Target, primosomal replication protein N from Saezia sanguinis: MNAIDTIGPGQGVNQCHLQARIESLGSDRYTPAGILALDLVLAHQSSQMELGSSRQVVLSIKAVAFGEVAQKLRLADMQSVYVFDGFLASRGRTQQVILHISDFQSV

Starting nanobody, numbered sequentially along the chain: QVQLVESGGGLVQAGGSLRLSCAASGSTSGINVMGWYRQAPGKQRELVAAIARDGDTEYADSVKGRFTLSRDNAKNTVYLQMNSLKPEDTAVYYCNVRIGYDYWGQGTQVTVSS

Backbone model:
Amino acid sequence: MNAIDTIGPGQGVNQCHLQARIESLGSDRYTPAGILALDLVLAHQSSQMELGSSRQVVLSIKAVAFGEVAQKLRLADMQSVYVFDGFLASRGRTQQVILHISDFQSV
Amino acid sequence: QVQLVESGGGLVQAGGSLRLSCAASGSTSGINVMGWYRQAPGKQRELVAAIARDGDTEYADSVKGRFTLSRDNAKNTVYLQMNSLKPEDTAVYYCNVRIGYDYWGQGTQVTVSS
Repeated sequence: MNAIDTIGPGQGVNQCHLQARIESLGSDRYTPAGILALDLVLAHQSSQMELGSSRQVVLSIKAVAFGEVAQKLRLADMQSVYVFDGFLASRGRTQQVILHISDFQSV
Repeated sequence: QVQLVESGGGLVQAGGSLRLSCAASGSTSGINVMGWYRQAPGKQRELVAAIARDGDTEYADSVKGRFTLSRDNAKNTVYLQMNSLKPEDTAVYYCNVRIGYDYWGQGTQVTVSS
């Protein structure tokens, strides 16, 4: 298996691991198939090393969860910090980035 | 906006029971999640139980099997039945409603004596 074959354009890596708290939760929504969908805003801060210097990072990012993950998240303690796993995508035809949450776990 | 009225706290002996209630009024049409948190002296506020509009419910491990949360959607009221109370359950209990962000009641004291 060649490295080129594993990272070709159609197989691109898109994995996000983000430590954050839940800043806000939207109302329950349902897809046409009846699956629970939940919109979130996640708040992150960290200290990152860049070119040998420490940099403070603060961000808010919109996120979405579906199904069982959404069911767990809507009841989650918003004061707690979690690691969110998922992938990044554009929202529709906009340039707005949204995190699709596949899983989360307590820190 | 949203007003929360808690009731049912008090002093009880270990092994006893209390029932807390919290009624939400005002701008209540957006309430998705209701529940209870508690804060003991010197500790951080912690989740006790939360319930979604459809009845999906979550409990802290420390209260599972002893506490039962229920909700009356028509009255925007949530009830916490607390059985087999322990001194460790002593805390101020805060009603919580979630409309995007968390909103809090003023708290009701629960004291469990040995």

All structures and substitution effects were computed predictions, not measurements.

## Variant 1: I51L/D102E

In the binder, I51 in CDR2 only grazed target L75, while D102 in CDR3 rested on target M78. The short version for I51L/D102E: much worse predicted binding than the starting design. The variant could not be placed reliably on the target, leaving no contacts to explain why such conservative substitutions cost so much.

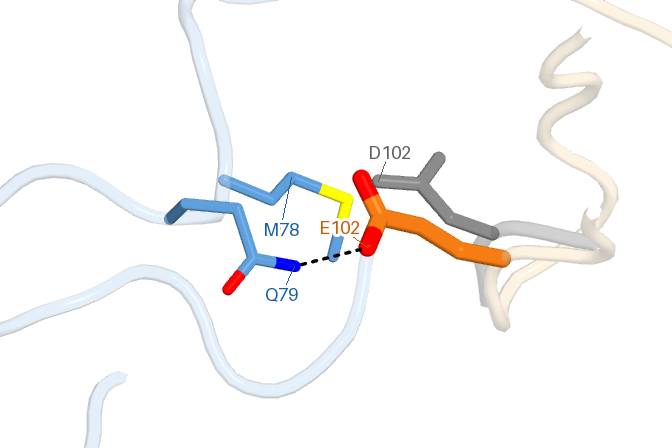
D102E near target M78 and Q79, with the old side chain in gray, the new one in orange and target residues in blue. Throughout, dashed lines are the polar contacts of just the one model drawn; some don't hold up in repeat predictions, and the text doesn't count them.

## Variant 2: A52G/D56E

Both CDR2 residues met target R74, A52 by packing and D56 through a salt bridge. As a result of A52G/D56E, much of the predicted affinity was lost. No dependable binding geometry emerged. Glutamate kept the negative charge, so the likelier cause was glycine, which removed a methyl group and may have loosened the loop.

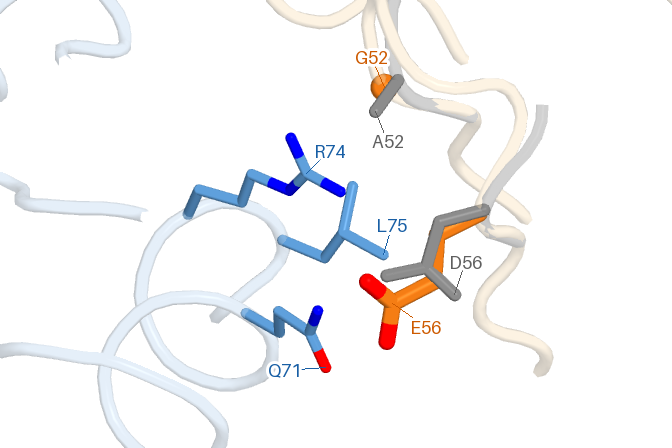
A52G/D56E laid onto the earlier pose, with target Q71, R74 and L75.

## Variant 3: G100P/D102T

In CDR3, G100 formed a backbone-to-backbone hydrogen bond with target L25, and D102 contacted target M78. Upon G100P/D102T, the complex was predicted to form far less readily. Its arrangement was uncertain. Proline restricts the backbone and has no amide hydrogen, so it may have disrupted pairing with the target strand, although threonine could also have contributed.

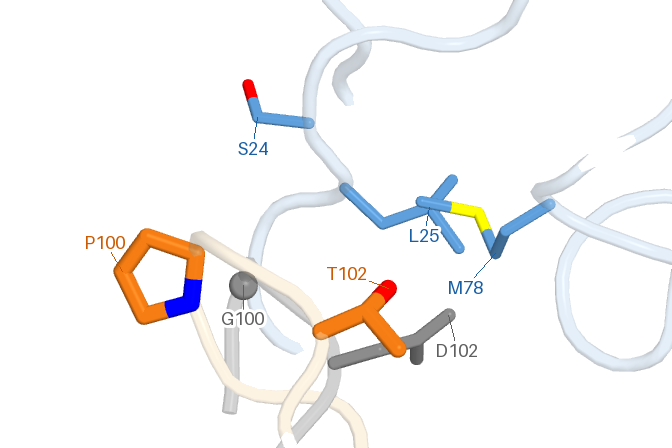
G100P/D102T with target S24, L25 and M78.

## Variant 4: G100L/Y101T

Binder G100 paired with the backbone of target L25, and its neighbor Y101 lay against target S24. Relative to the best design so far, still the starting nanobody, predicted binding deteriorated sharply with G100L/Y101T. No reliable contacts could be read. A hydrophobic leucine may have suited this edge of the site poorly, but its effect was not isolated.

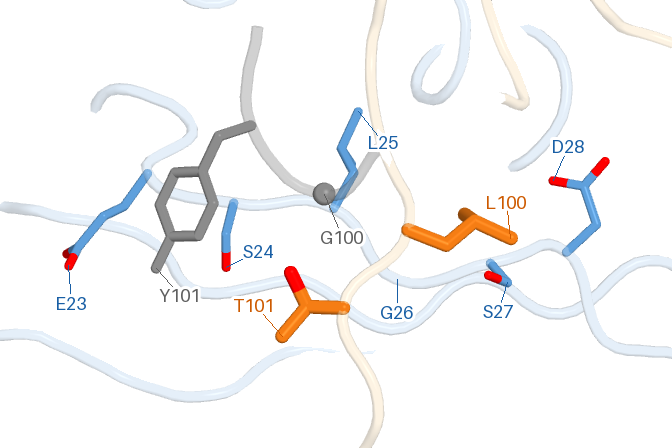
G100L/Y101T laid onto the earlier pose, along target E23 to D28.

## Variant 5: A52D/R98L

Binder A52 touched target R74. In CDR3, R98 packed against target L25 and M78 and hydrogen-bonded to the target backbone at R74 and A76. In short, A52D/R98L was expected to bind much worse. The binder found no convincing position. Leucine cannot replace arginine's side-chain hydrogen bonds, and aspartate may have crowded an already acidic CDR2.

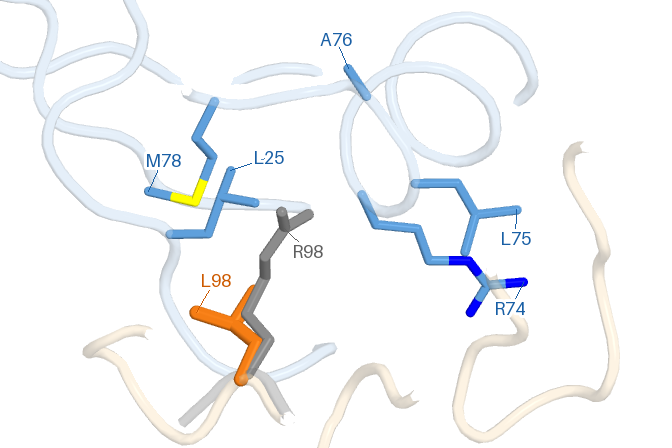
R98L laid onto the earlier pose, with target L25, R74, A76 and M78.

## Variant 6: D54Y/D56S

Binder D54 and D56 each formed a salt bridge with target R74. As a result of D54Y/D56S, predicted affinity fell steeply. The complex could not be modelled with confidence. Both replacements were neutral, which probably left the target arginine without the negative charges that had held CDR2 against it.

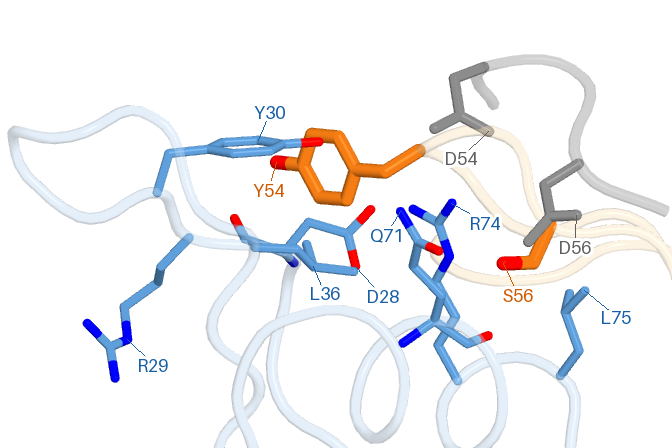
D54Y/D56S laid onto the earlier pose, with target residues including Y30, Q71, R74 and L75.

## Variant 7: E58K/D102Q

Two acidic binder residues lay on hydrophobic target side chains, E58 in CDR2 on L75 and D102 on M78. Upon E58K/D102Q, the complex was predicted to form more readily, and both substitutions were carried forward.

K58 and Q102 kept the same packing partners. Binder N32 gained a hydrogen bond to the backbone of target G26, and framework Y37 gained one to target D77 along with packing on target Q79. Binder R98 lost its contact with target L25. Removing negative charge may have eased the approach to a surface carrying D77, though neither substitution could be credited alone.

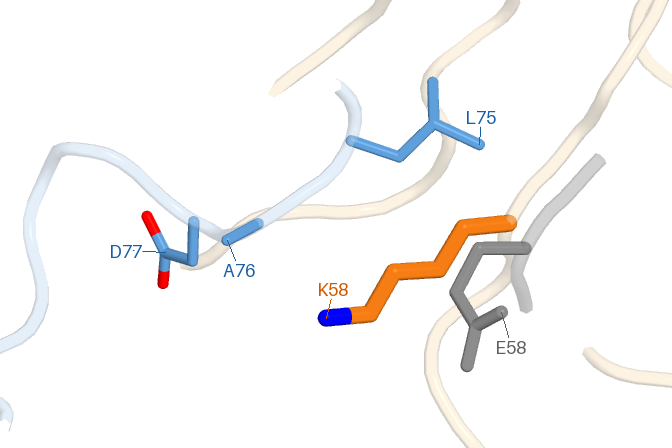
E58K with target L75, A76 and D77.

## Variant 8: N32Y/D54E

N32 in CDR1 hydrogen-bonded to the backbone of target G26, and binder D54 paired with target R74. Against the best design so far, now variant 7, predicted binding deteriorated greatly with N32Y/D54E. No trustworthy placement was found. Tyrosine may have been too bulky beside the target loop, or the longer glutamate may have misaligned the salt bridge.

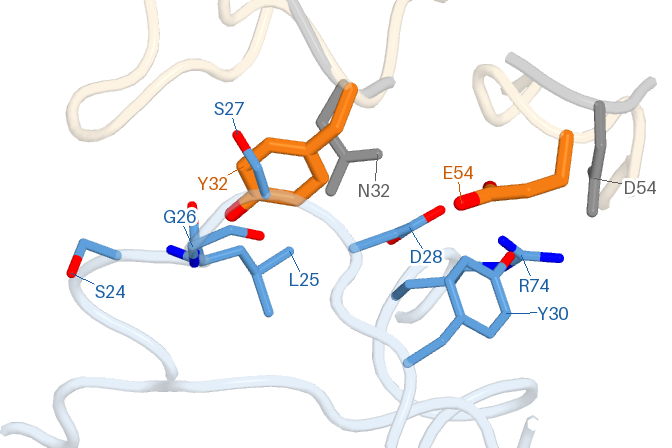
N32Y/D54E laid onto the earlier pose, with target residues including G26, S27, D28 and R74.

## Variant 9: N32R/T57A/Q102V

Binder N32 bonded to the backbone of target G26, T57 in CDR2 brushed target L75, and Q102 rested on target M78. The short version for N32R/T57A/Q102V: far worse computed binding. The interface was left undefined. Since T57 made so little contact, the long, charged arginine or the short, branched valine seemed the likelier cause.

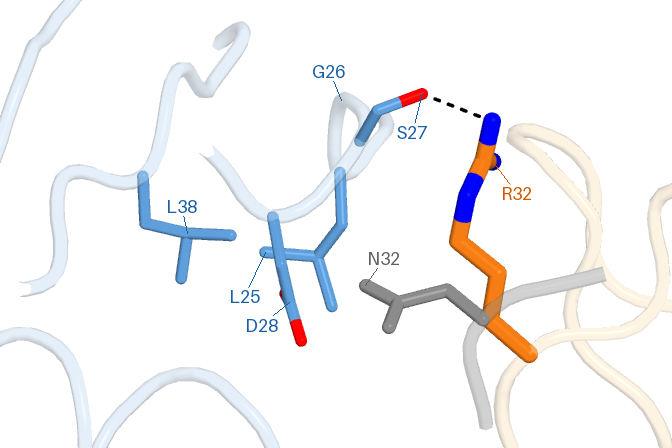
N32R with target L25 to D28 and L38.

## Variant 10: N32F/I51F

Binder N32 supplied a hydrogen bond to target G26, whereas I51 scarcely reached target L75. As a result of N32F/I51F, a large loss of affinity was predicted. No credible complex was obtained. Phenylalanine's side chain could not have kept that hydrogen bond, and a second ring at position 51 may have disturbed the packing beneath CDR2.

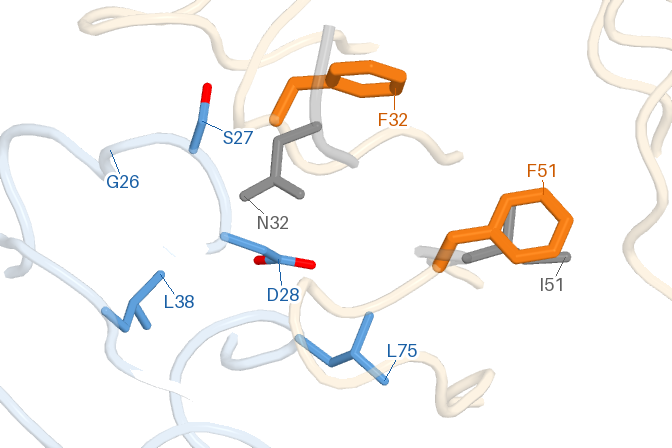
N32F/I51F laid onto the earlier pose, with target G26 to D28, L38 and L75.

## Variant 11: G100W/Y101H

Binder G100 held its backbone bond to target L25, and Y101 now covered target E23 and S24. Upon G100W/Y101H, the complex was expected to form less readily.

W100 kept the backbone bond and packed along target S24, L25 and G26, while H101 touched only target S24. Binder R98 regained target L25, but the hydrogen bonds from binder N32 to target G26 and from R98 to target A76 disappeared. The added packing apparently did not make up for the lost contacts.

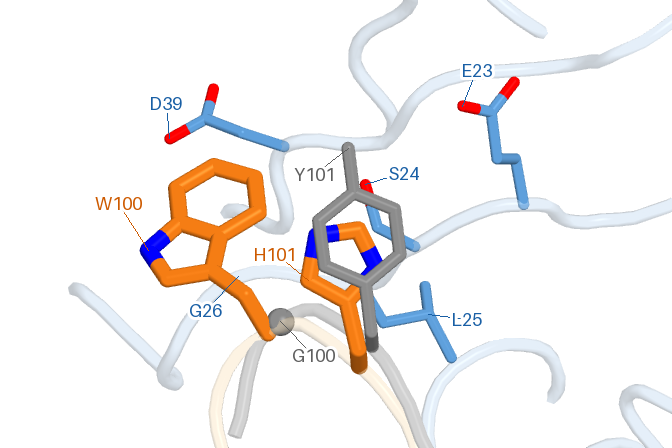
G100W/Y101H with target E23 to G26 and D39.

## Variant 12: N32Q/D56E/G100R

Binder N32 and G100 bonded to the target backbone at G26 and L25, respectively, while D56 paired with target R74 and touched target L75. Relative to the best design so far, predicted binding improved with N32Q/D56E/G100R, and all three were kept.

Q32 lay against target S27, and R100 preserved the backbone bond. E56 retained aspartate's contacts and also packed against and hydrogen-bonded to target Q71. Binder R98 traded its bonds to target R74 and A76 for packing and a backbone bond at target L25, and binder Q102 gained a hydrogen bond to target Q79. Longer polar side chains may have reached the surface better, though their separate contributions were unknown.

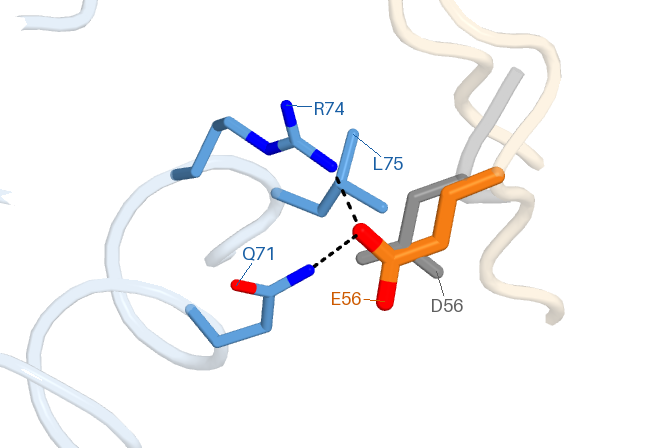
D56E with target Q71, R74 and L75.

## Variant 13: Y101T/Q102Y

Binder Y101 lay on target E23 and S24, and Q102 touched target M78 while hydrogen-bonding to target Q79. In short, Y101T/Q102Y was predicted to bind better, and this became the best design so far.

T101 contacted only target S24. Y102 packed against target M78 and Q79 and bonded to the M78 backbone. Binder R98 recovered its bond to the backbone of target R74, while framework Y37 and L47 lost packing on target Q79 and D77, respectively. The gain could have come from tyrosine's contacts or from the smaller threonine letting CDR3 settle.

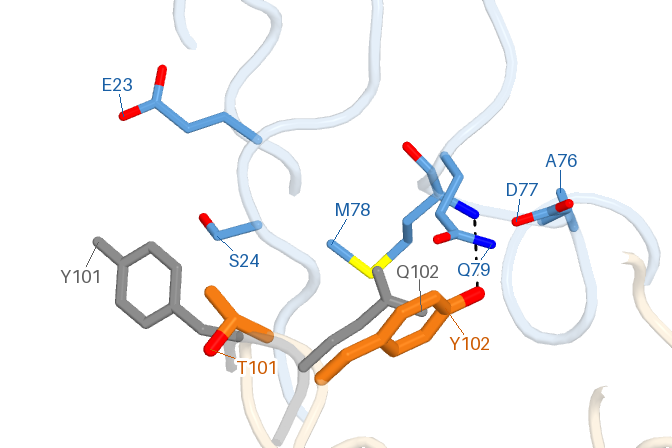
Y101T/Q102Y with target E23, S24 and A76 to Q79.

## Variant 14: E56W/R98L

Binder E56 paired with target R74 and touched target L75. Binder R98 lay against target L25 and M78, bonding to the target backbone at G26 and R74. As a result of E56W/R98L, predicted affinity dropped heavily. The binding mode was unresolved. Losing both a salt bridge and arginine's hydrogen bonds was probably more than hydrophobic packing could offset.

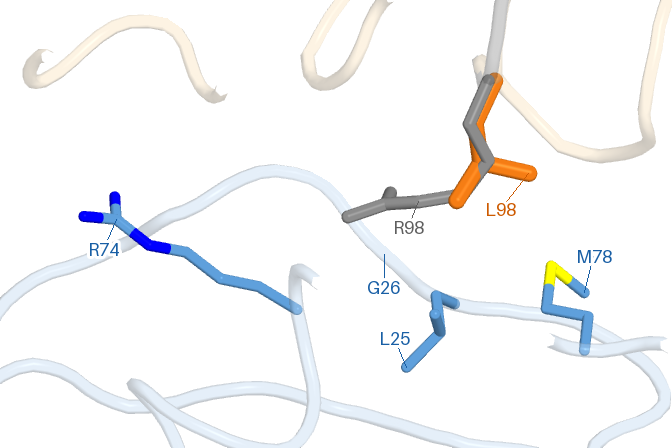
R98L laid onto the earlier pose, with target L25, G26, R74 and M78.

## Variant 15: D54N/T57P

In CDR2, D54 formed a salt bridge with target R74, and T57 lightly touched target L75. Upon D54N/T57P, the complex was predicted to form much less readily. No clear interface remained. Asparagine kept aspartate's shape without its charge, which plausibly weakened the pairing, while proline may have distorted the backbone.

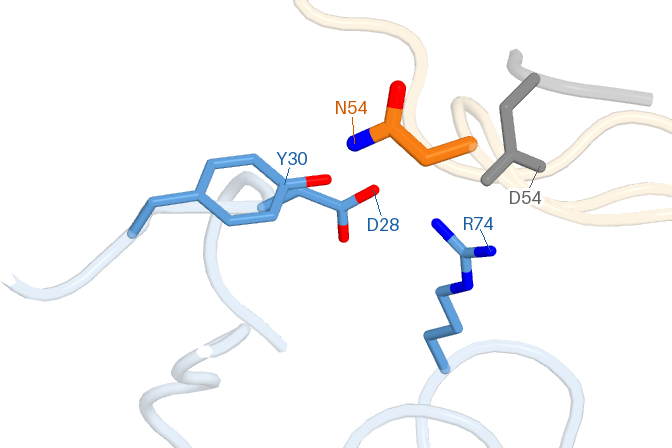
D54N laid onto the earlier pose, with target D28, Y30 and R74.

## Variant 16: D54F/E56Y/Y102M

Binder D54 and E56 both engaged target R74, and Y102 sat against target M78 and Q79. Relative to the best design so far, predicted binding deteriorated severely with D54F/E56Y/Y102M. The binder's position was uncertain. As in variant 6, both acids were gone, suggesting that aromatic rings were poor replacements, although methionine also removed tyrosine's hydroxyl.

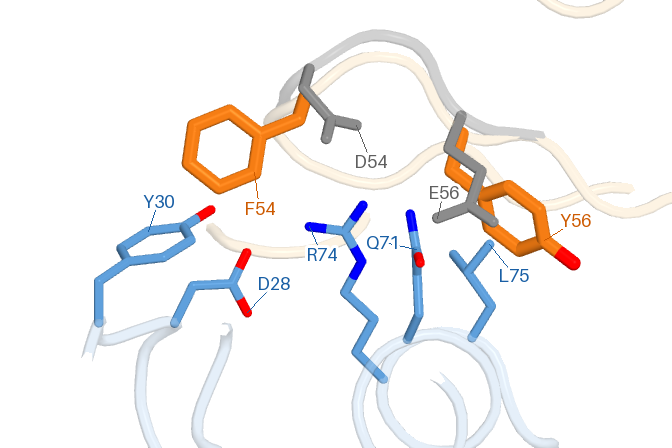
D54F/E56Y laid onto the earlier pose, with target D28, Y30, Q71, R74 and L75.

## Variant 17: R100L/Y102W

Binder R100 paired with the backbone of target L25, while Y102 bonded to that of target M78 and packed beside it. The short version for R100L/Y102W: much worse predicted binding. There was no reliable structure to interpret. Leucine at 100 had also accompanied a large loss in variant 4 and may have been unsuitable, but tryptophan could equally have been too bulky.

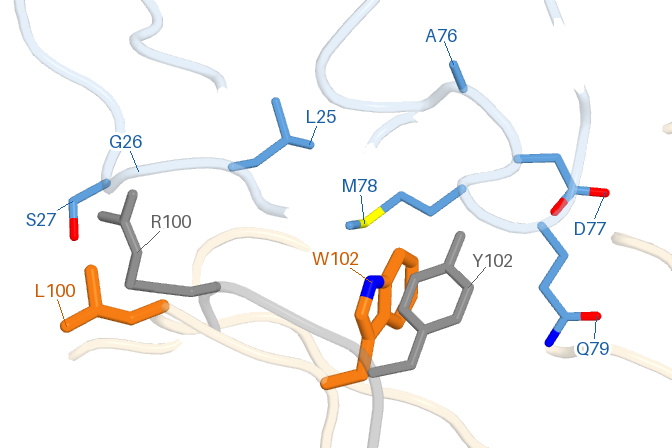
R100L/Y102W with target L25 to S27 and A76 to Q79.

## Variant 18: T57A/Y102Q

Binder T57 hardly contacted target L75, while Y102 lay on target M78 and Q79 and bonded to the M78 backbone. As a result of T57A/Y102Q, predicted affinity was gained, and both substitutions were kept.

A57 remained marginal to the interface, and Q102 touched target M78 and hydrogen-bonded to target Q79. Framework Y37 and L47 regained their packing on target Q79 and D77, while binder T101 lost target S24. Glutamine may have left more room for the framework. The contacts did not explain any contribution from alanine.

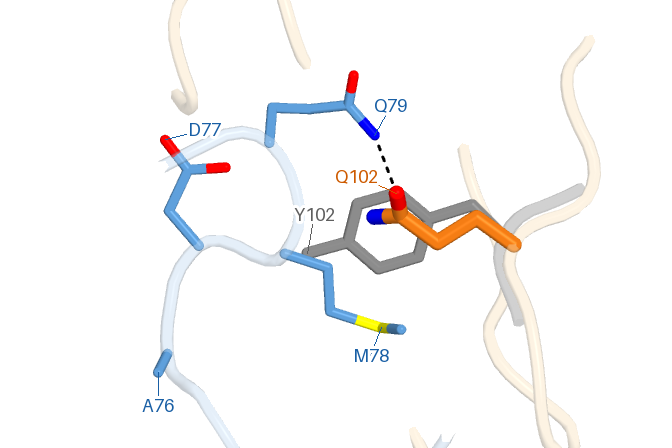
Y102Q with target A76 to Q79.

## Final design

Variant 18 was the best overall, with far better predicted binding than the start. It carried N32Q/D56E/T57A/E58K/G100R/Y101T/D102Q.

Final sequence: QVQLVESGGGLVQAGGSLRLSCAASGSTSGIQVMGWYRQAPGKQRELVAAIARDGEAKYADSVKGRFTLSRDNAKNTVYLQMNSLKPEDTAVYYCNVRIRTQYWGQGTQVTVSS

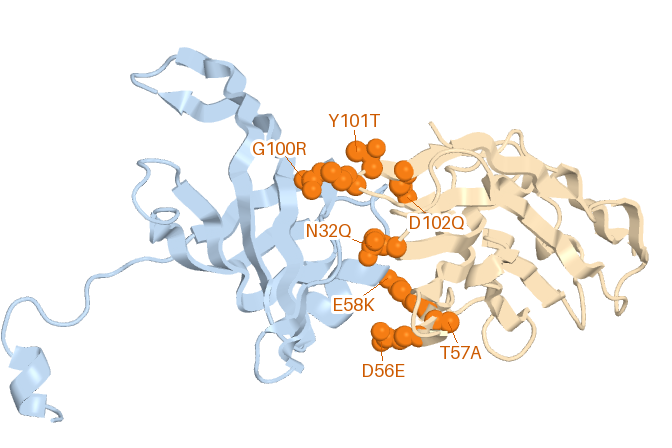
The final complex, with the target in pale blue, the binder in pale orange and side chains that differ from the start as orange spheres.

## What the predictions favored

Every variant combined substitutions, so preferences at single positions remained inferences. The clearest were for two binder acids facing target R74, aspartate at 54 and aspartate or glutamate at 56, and for binder R98, which packed on target L25 and M78 while hydrogen-bonding to the target backbone. Around these, binder V33 and K58 covered target L75, and framework Y37, L47 and W104 met the target's D77 to Q79 loop.

Elsewhere on the binder, the predictions favored an amide side chain at 32, glycine or arginine at 100 with the backbone bond to target L25 intact, and a neutral hydrogen-bonding residue at 102, glutamine or tyrosine. Small side chains sufficed at 57 and 101. They disfavored variants that removed the CDR2 acids or R98, replaced I51 or A52, introduced proline at 57 or 100, put an aromatic residue or arginine at 32, or put leucine or tryptophan at 100.